Engineer: This site on dephospho-CoA kinase from the OM43 clade mixes exposed hydrocarbon side chains with acidic and basic ones. How does a 63-residue minibinder cover the greasy parts while accommodating the charges?

The target sequence is: MLERKILIYGSIGSGKTTFSKEIFSGLPLFELDEINRNLIEPGNSGYIELKKIISAEYFDDDGHVNKKTLKVDLFNDNRLREKIENILHPLIFDELDKFIKGKDSYVVISPLVKTVLQKIKFDLKIKVVCNTNLQIKRVESRDNLEKNIIKKIIAYQENNYELVQPDFIFDSAGNLDVQLIKLKNIL

The starting binder is: MSFEELLDNYFRRDFSREEMIRRLRAFSAFSGDDDDDDYESMSDEELRAAVDERVLELQRAFS

Modelled complex:
């Protein structure tokens, strides 16, 4: 079997990370949301840069980024989103560059794909989907966000995929055995 | 480890009895068969053989 560069993408709550870790944990995995969360922990580079630029209202009493408040405003305010992206995207892609150096095989897991596709020519692109109601329930339970905000996040991320053609669409609520057999057949 | 080896490793896992029964019921639901089989009365060897047979049938159907 040839070594491969694999993109696994899907909107919030689609099950992309669970699928990736279940099946692809034998390869190096780069999960963009995990890297982003680490970068904004107190004392890390993303946190330091954000603290210079965004309002104190986005930090809690312990000094941590208030992720719920920020996420809500990020999807309602294009200017805020651009400020945060201009800080975090270069830092995420520095981490991505370090991750891919010297590797011929790996998996990148991301809810946003346009900029990743500009940097890496993937051999296989897998879109992970599920029923929107299931996505909303998963994210509501996990992040304690209102349904209306979750719908906006999904729409924003799905718009990022508008012109991306996946090689395979994986339904995270579907039959795993059947879908893995189908996936094996397109290799 | 190759991508194909990773996919094959899923099918070679040491699945629990509960997992094997769940997979057999899911195979029946996918194919639209009426699930009359009494999987709880089968031995672990019988369950593994049944799962292997269903996987091979799907592999042949999709090849």
């Amino acid at each position: 079997m040839l070594e491969r560069k694999i993109l696994i993408y899907g909107s919030i709550g689609s099950g992309k990370t669970t699928f990736s870790k279940e099946i692809f944990s034998g390869l190096p995995l780069f999960e963009l949301d995990e890297i982003n969360r680490n970068l904004i922990e107190p004392g890390n580079s993303g946190y330091i840069e954000l603290k210079k630029i965004i309002s104190a209202e986005y930090f809690d009493d312990d000094g941590h980024v208030n992720k719920k408040t920020l996420k809500v405003d990020l999807f309602n305010d294009n200017r805020l989103r651009e400020k945060i992206e201009n800080i975090l995207h270069p830092l995420i892609f520095d981490e991505l560059d370090k991750f891919i150096k010297g590797k011929d095989s790996y998996v990148v897991i991301s809810p946003l794909v346009k900029t990743v596709l500009q940097k890496i020519k993937f051999d296989l692109k897998i879109k992970v989907v599920c029923n929107t109601n299931l996505q909303i329930k998963r994210v509501e339970s996990r992040d304690n966000l209102e349904k209306n905000i979750i719908k906006k996040i999904i729409a924003y991320q799905e718009n990022n995929y508008e012109l991306v053609q996946p090689d395979f669409i994986f339904d995270s609520a579907g039959n795993l055995d059947v879908q893995l057999i189908k996936l094996k057949n397109i290799l | 480890m190759s991508f194909e080896e990773l996919l094959d490793n899923y099918f070679r896992r040491d699945f629990s009895r509960e997992e094997m029964i769940r997979r057999l019921r899911a195979f029946s639901a996918f194919s639209g068969d009426d699930d009359d089989d009494d999987y709880e009365s089968m031995s672990d060897e019988e369950l593994r053989a049944a799962v292997d047979e269903r996987v091979l049938e799907l592999q042949r159907a999709f090849s």

Analyst: Structures and outcomes here are all computed, with the interface assessed in models rather than by experiment. At the start, binder helix 1 lies across target residues including F24, L180 and L183, helix 2 meets target D177 and V178, and helix 4 covers target I181.

Engineer: What happens with F to Y at position 3 and L to N at position 58?

Analyst: The mutant is strongly disfavored by the calculation. Binder F3, in helix 1, originally sits against target R4, I6, F24, L124, L183 and L187, while binder L58, in helix 4, meets I181. The mutant has no reliable placement. Both substitutions bring polar groups to largely nonpolar surfaces, a plausible cost, but their effects cannot be separated.

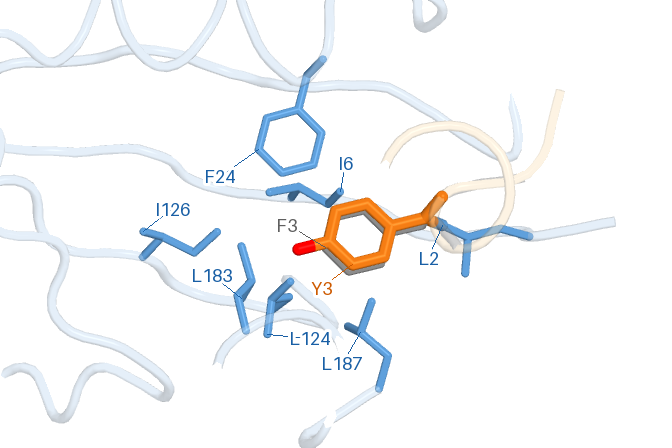
F to Y at position 3 near target I6, F24, L183 and L187, with the old side chain gray, the new one orange and target residues blue. Dashes in these pictures mark polar contacts in a single prediction; the text goes by what most predictions agree on, which may be fewer bonds.

Engineer: And F to L at position 3 with F to Y at position 30?

Analyst: That pair is predicted to be beneficial and becomes the running best. Binder L3 keeps target I6, F24 and L187 but gives up R4, L124 and L183. In helix 2, Y30 rests against target V178 as F30 does. Leucine may fit more comfortably while staying nonpolar, though the contacts do not explain the gain and either substitution could be responsible.

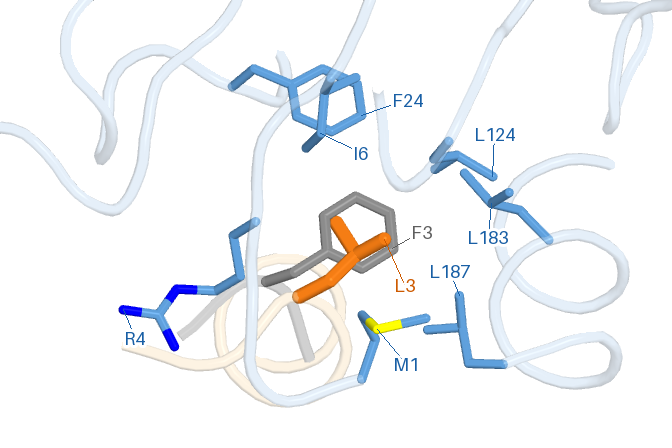
F to L at position 3, with target I6, F24, L183 and L187.

Engineer: From there, what about L to E at position 7?

Analyst: It is expected to hurt badly. Binder L7, in helix 1, lies against target L183 and K184; with glutamate, the complex cannot be placed with confidence. Despite the nearby lysine, burying a carboxylate beside leucine probably costs too much.

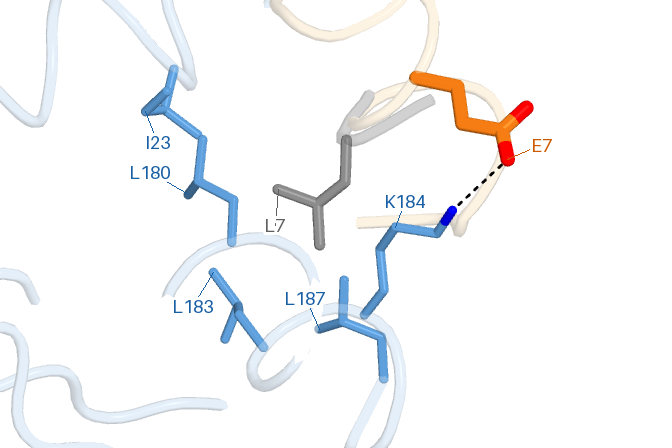
L to E at position 7, with target L180, L183 and K184.

Engineer: How about Y to H at position 10 and Y to D at position 30?

Analyst: The calculation strongly disfavors them. Binder Y10, in helix 1, covers target I23, L176 and L180. Histidine loses I23, although it hydrogen bonds to target D177. Binder D30 only grazes target N175 and V178, and binder R13 loses its hydrogen bond to the backbone of target E22. Reduced nonpolar coverage at either position could explain the decline.

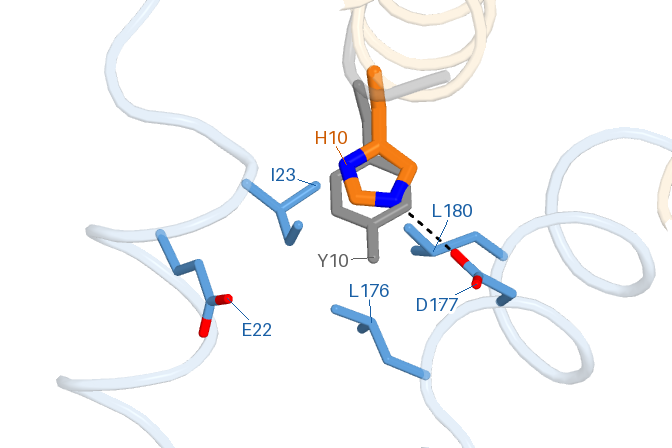
Y to H at position 10, with target I23, L176, D177 and L180.

Engineer: What of E to Q at position 4 and F to M at position 62?

Analyst: Together they are predicted to be neutral, so neither is kept. In helix 1, binder E4 leans on target K184, whereas Q4 hydrogen bonds to that residue's backbone and reaches L187. In helix 4, M62 retains the phenylalanine's contacts with target V178, I181 and K182 but loses a backbone hydrogen bond to N185. Gains and losses may cancel.

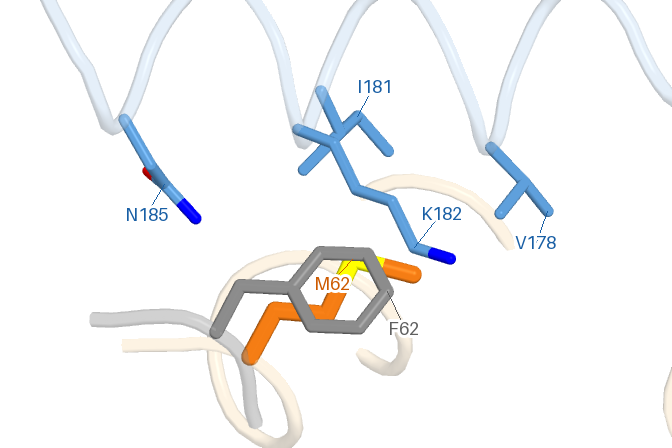
F to M at position 62, with target V178, I181, K182 and N185.

Engineer: Suppose we take L to F at position 7 and F to Y at position 27.

Analyst: This mutant is expected to hurt. Binder F7 extends beyond target L183 and K184 to I23, F24, L180 and L187. In helix 2, Y27 keeps the old ring's contact with target D177 and adds a hydrogen bond. The richer contacts do not explain the decline; crowding is possible, but neither substitution is isolated.

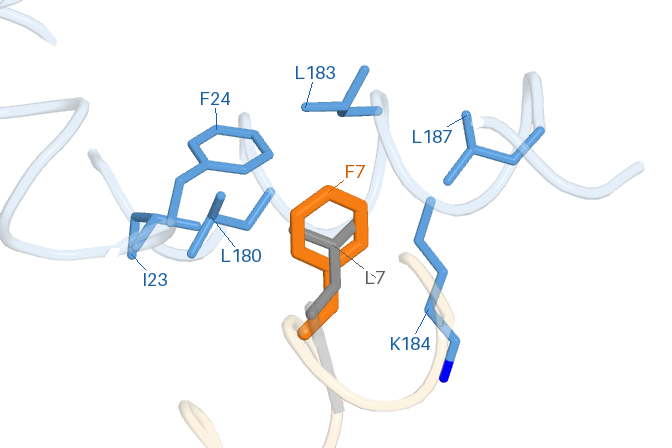
L to F at position 7, with target I23, F24, L180, L183, K184 and L187.

Engineer: And L to I at position 7?

Analyst: Isoleucine is favored by the calculation and joins L3 and Y30 in the running best. It keeps target L183 and K184 and adds L180. Binder E4 also gains a salt bridge to target R4 and contact with L187, while binder Y10 hydrogen bonds to target D177. Branching nearer the backbone may fit this nonpolar surface better without adding bulk.

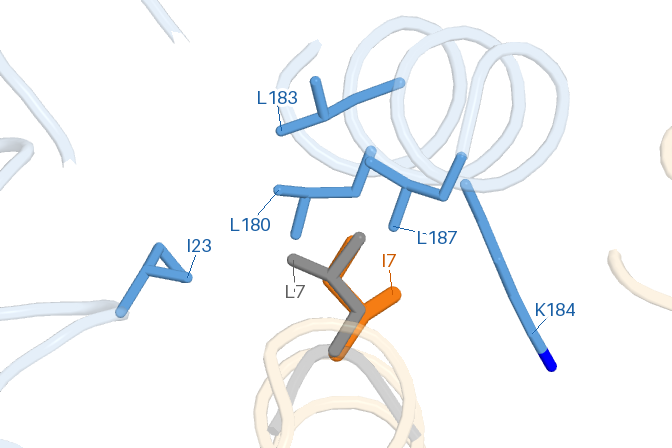
L to I at position 7, with target L180, L183 and K184.

Engineer: What does F to L at position 11 do?

Analyst: It is predicted to be strongly deleterious. Binder F11, in helix 1, spans target D177, L180 and I181; leucine loses L180 here. Binder Y10 trades its hydrogen bond to target D177 for one to E22, and binder L6 loses target F24 and G26. The ring may help seat the whole helix.

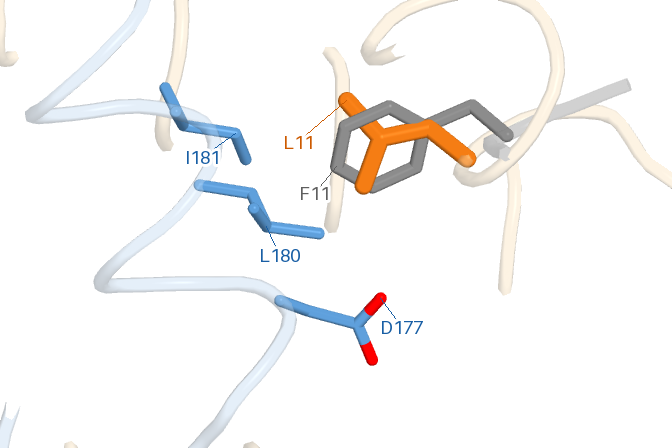
F to L at position 11, with target D177, L180 and I181.

Engineer: How does Q to E at position 59 fare?

Analyst: The predicted effect is neutral, and the running best stands. This helix 4 residue touches target I181 either way, presumably through the hydrocarbon stem both side chains share. Binder E4 loses its salt bridge to target R4 at no evident cost.

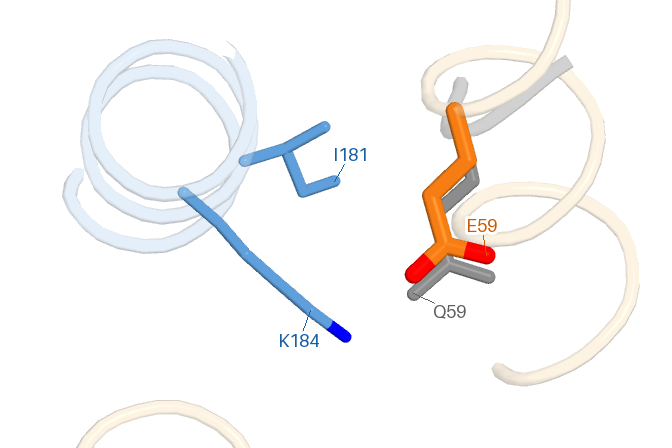
Q to E at position 59, with target I181 and K184.

Engineer: What about R to G at position 13?

Analyst: The calculation disfavors it. From the loop after helix 1, binder R13 forms a salt bridge with target E22 and a hydrogen bond to its backbone. Glycine makes no lasting contact. Losing that polar anchor is the likely cause, perhaps along with a looser loop.

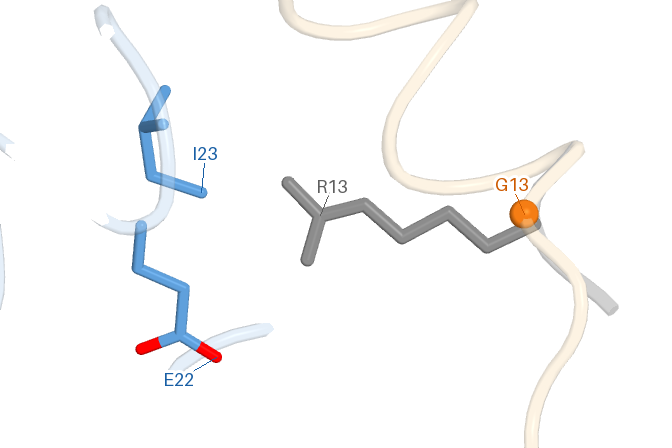
R to G at position 13, with target E22 and I23.

Engineer: And R to Y at position 23?

Analyst: That substitution is expected to hurt severely. Binder R23, in helix 2, pairs with the charge of target D177, and the tyrosine mutant yields no dependable arrangement of the complex. A neutral ring cannot replace the salt bridge, which may leave a partly covered aspartate uncompensated.

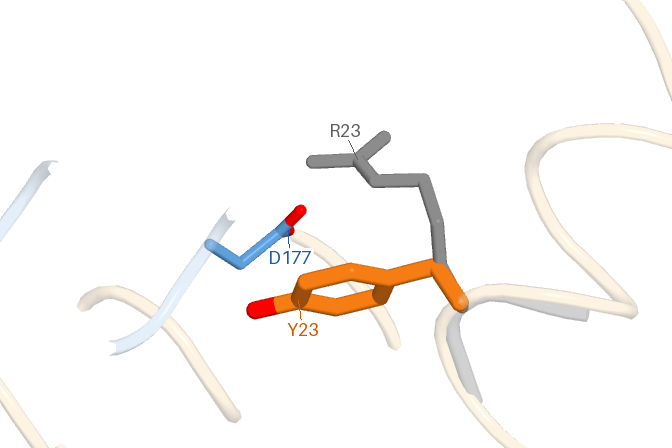
R to Y at position 23 near target D177, with the mutant laid onto the earlier design's pose.

Engineer: What follows from S to T at position 2?

Analyst: It is predicted to be neutral and is not kept. Binder S2, just before helix 1, only brushes target M1, and threonine has no persistent partner. There seems little to lose at this edge.

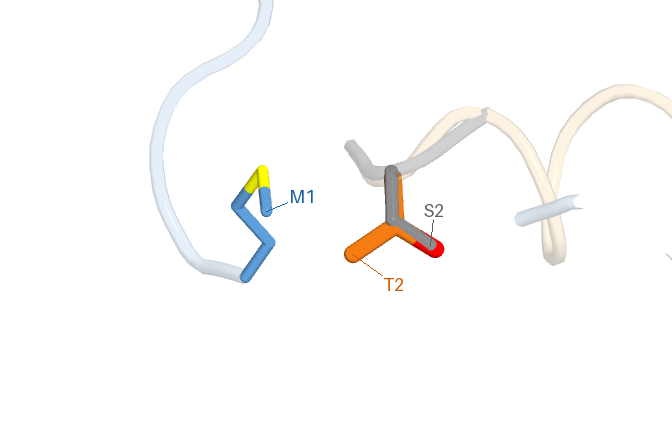
S to T at position 2, with target M1.

Engineer: Consider F to L at position 11 with V to I at position 55.

Analyst: The pair is disfavored by the calculation. Binder L11 again loses target L180, and binder Y10 its hydrogen bond to D177. In helix 4, V55 only skims target D177 and I181, whereas I55 settles against I181. The decline is milder than with L11 alone, so the extra carbon may partly compensate.

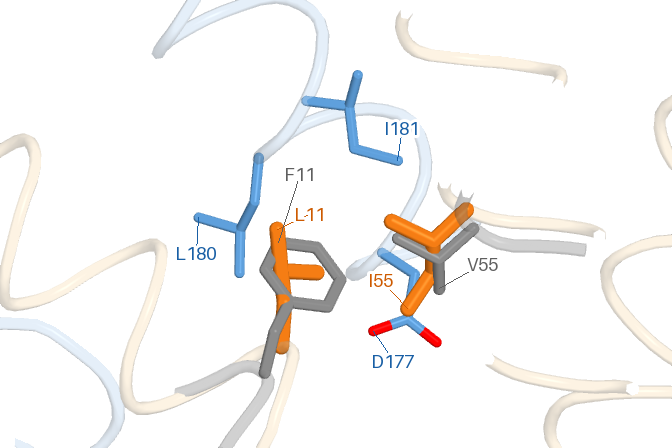
F to L at position 11 and V to I at position 55, with target D177, L180 and I181.

Engineer: What about L to M at position 6 with F to L at position 11?

Analyst: A strongly deleterious effect is predicted. In helix 1, M6 meets target F24, G26 and L27, just as leucine does. Binder L11 retains target D177, L180 and I181 here, yet binder Y10 still moves its hydrogen bond from D177 to E22. Merely reaching the same neighbors apparently does not replace the ring.

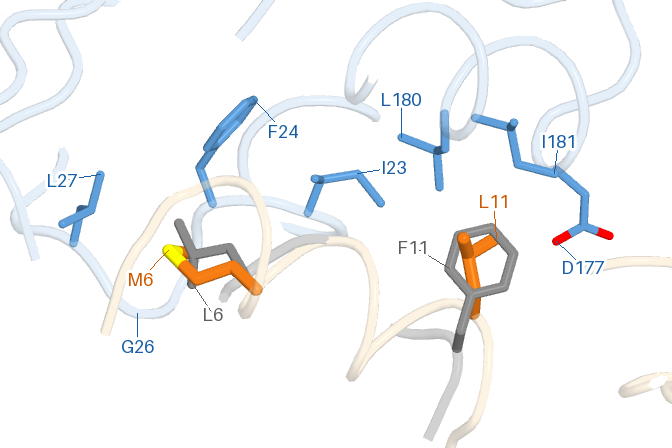
L to M at position 6 and F to L at position 11, with target F24, G26, L27, D177, L180 and I181.

Engineer: And F to L at position 11 with Q to E at position 59?

Analyst: These are expected to hurt, though less than L11 alone. Leucine keeps the ring's neighbors, but binder Y10 again loses its hydrogen bond to target D177. Binder E59 stays against target I181 and adds a salt bridge to K184, which may soften the loss, although binder R12 now lies near that same positive charge.

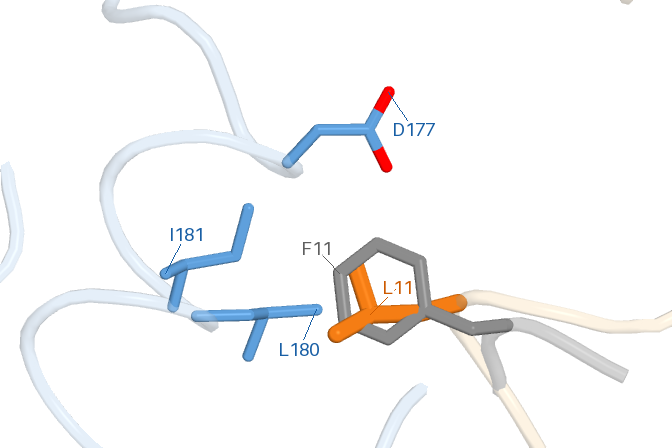
F to L at position 11, with target D177, L180 and I181.

Engineer: What happens with F to Y at position 11?

Analyst: Tyrosine is strongly disfavored by the calculation. It keeps target L180 and hydrogen bonds to D177 but loses I181. Binder Y10 loses its own bond to D177, and binder R13 its bond to the backbone of target E22. Given the leucine results too, this position seems to need both the ring's shape and a nonpolar tip.

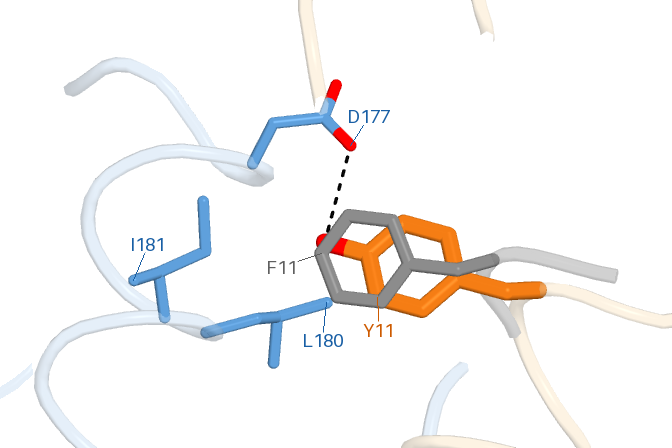
F to Y at position 11, with target D177, L180 and I181.

Engineer: And S to I at position 2?

Analyst: The prediction is neutral, leaving the running best unchanged. Isoleucine exchanges serine's faint touch on target M1 for contact with target L27. As with threonine, this peripheral position appears to matter little.

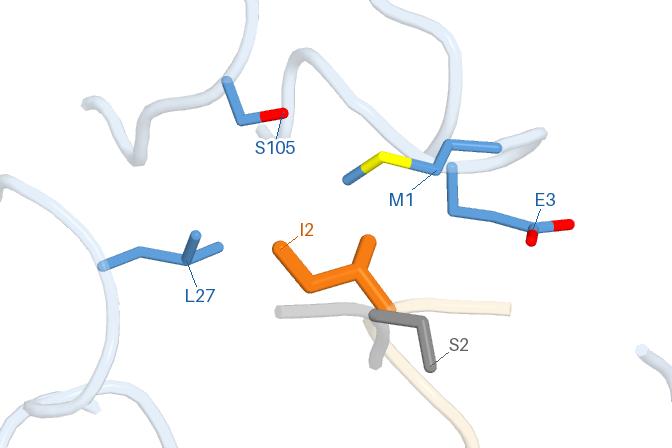
S to I at position 2, with target M1, E3 and L27.

Engineer: Which design is best overall?

Analyst: The one carrying F to L at position 3, L to I at position 7 and F to Y at position 30. It is favored over the start, and its interface is predicted with confidence.

Its sequence is: MSLEELIDNYFRRDFSREEMIRRLRAFSAYSGDDDDDDYESMSDEELRAAVDERVLELQRAFS

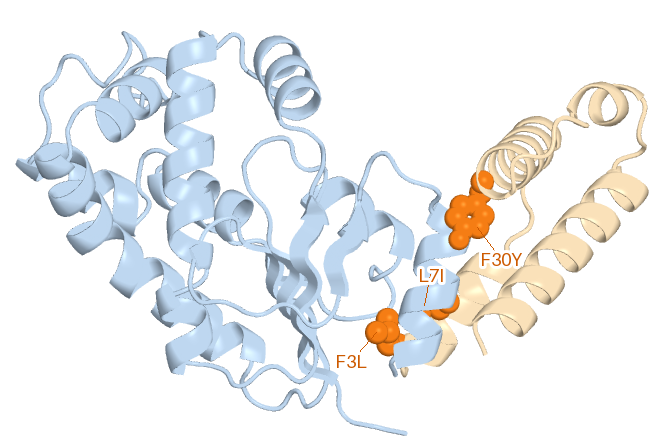
The whole final complex, with the target pale blue, the binder pale orange and side chains that differ from the start as orange spheres.

Engineer: So what does this target want from a binder?

Analyst: The predictions favor a closely fitted nonpolar face on helix 1: phenylalanine at position 11 against target L180 and I181, isoleucine at 7 against L180 and L183, and L3 and L6 around target F24. They also favor arginines at binder positions 13 and 23, paired with target E22 and D177. Binder Y10, Y30 and L58 cover further hydrocarbon, though their substitutions appear only in pairs, as does L3. Positions 2 and 59 tolerate the changes tried.

The calculations argue against a negative charge at position 7, leucine or tyrosine at 11, and removing either arginine. Paired substitutions also caution against polar groups on the greasy patches, and against assuming that extra contacts or hydrogen bonds mean a better fit.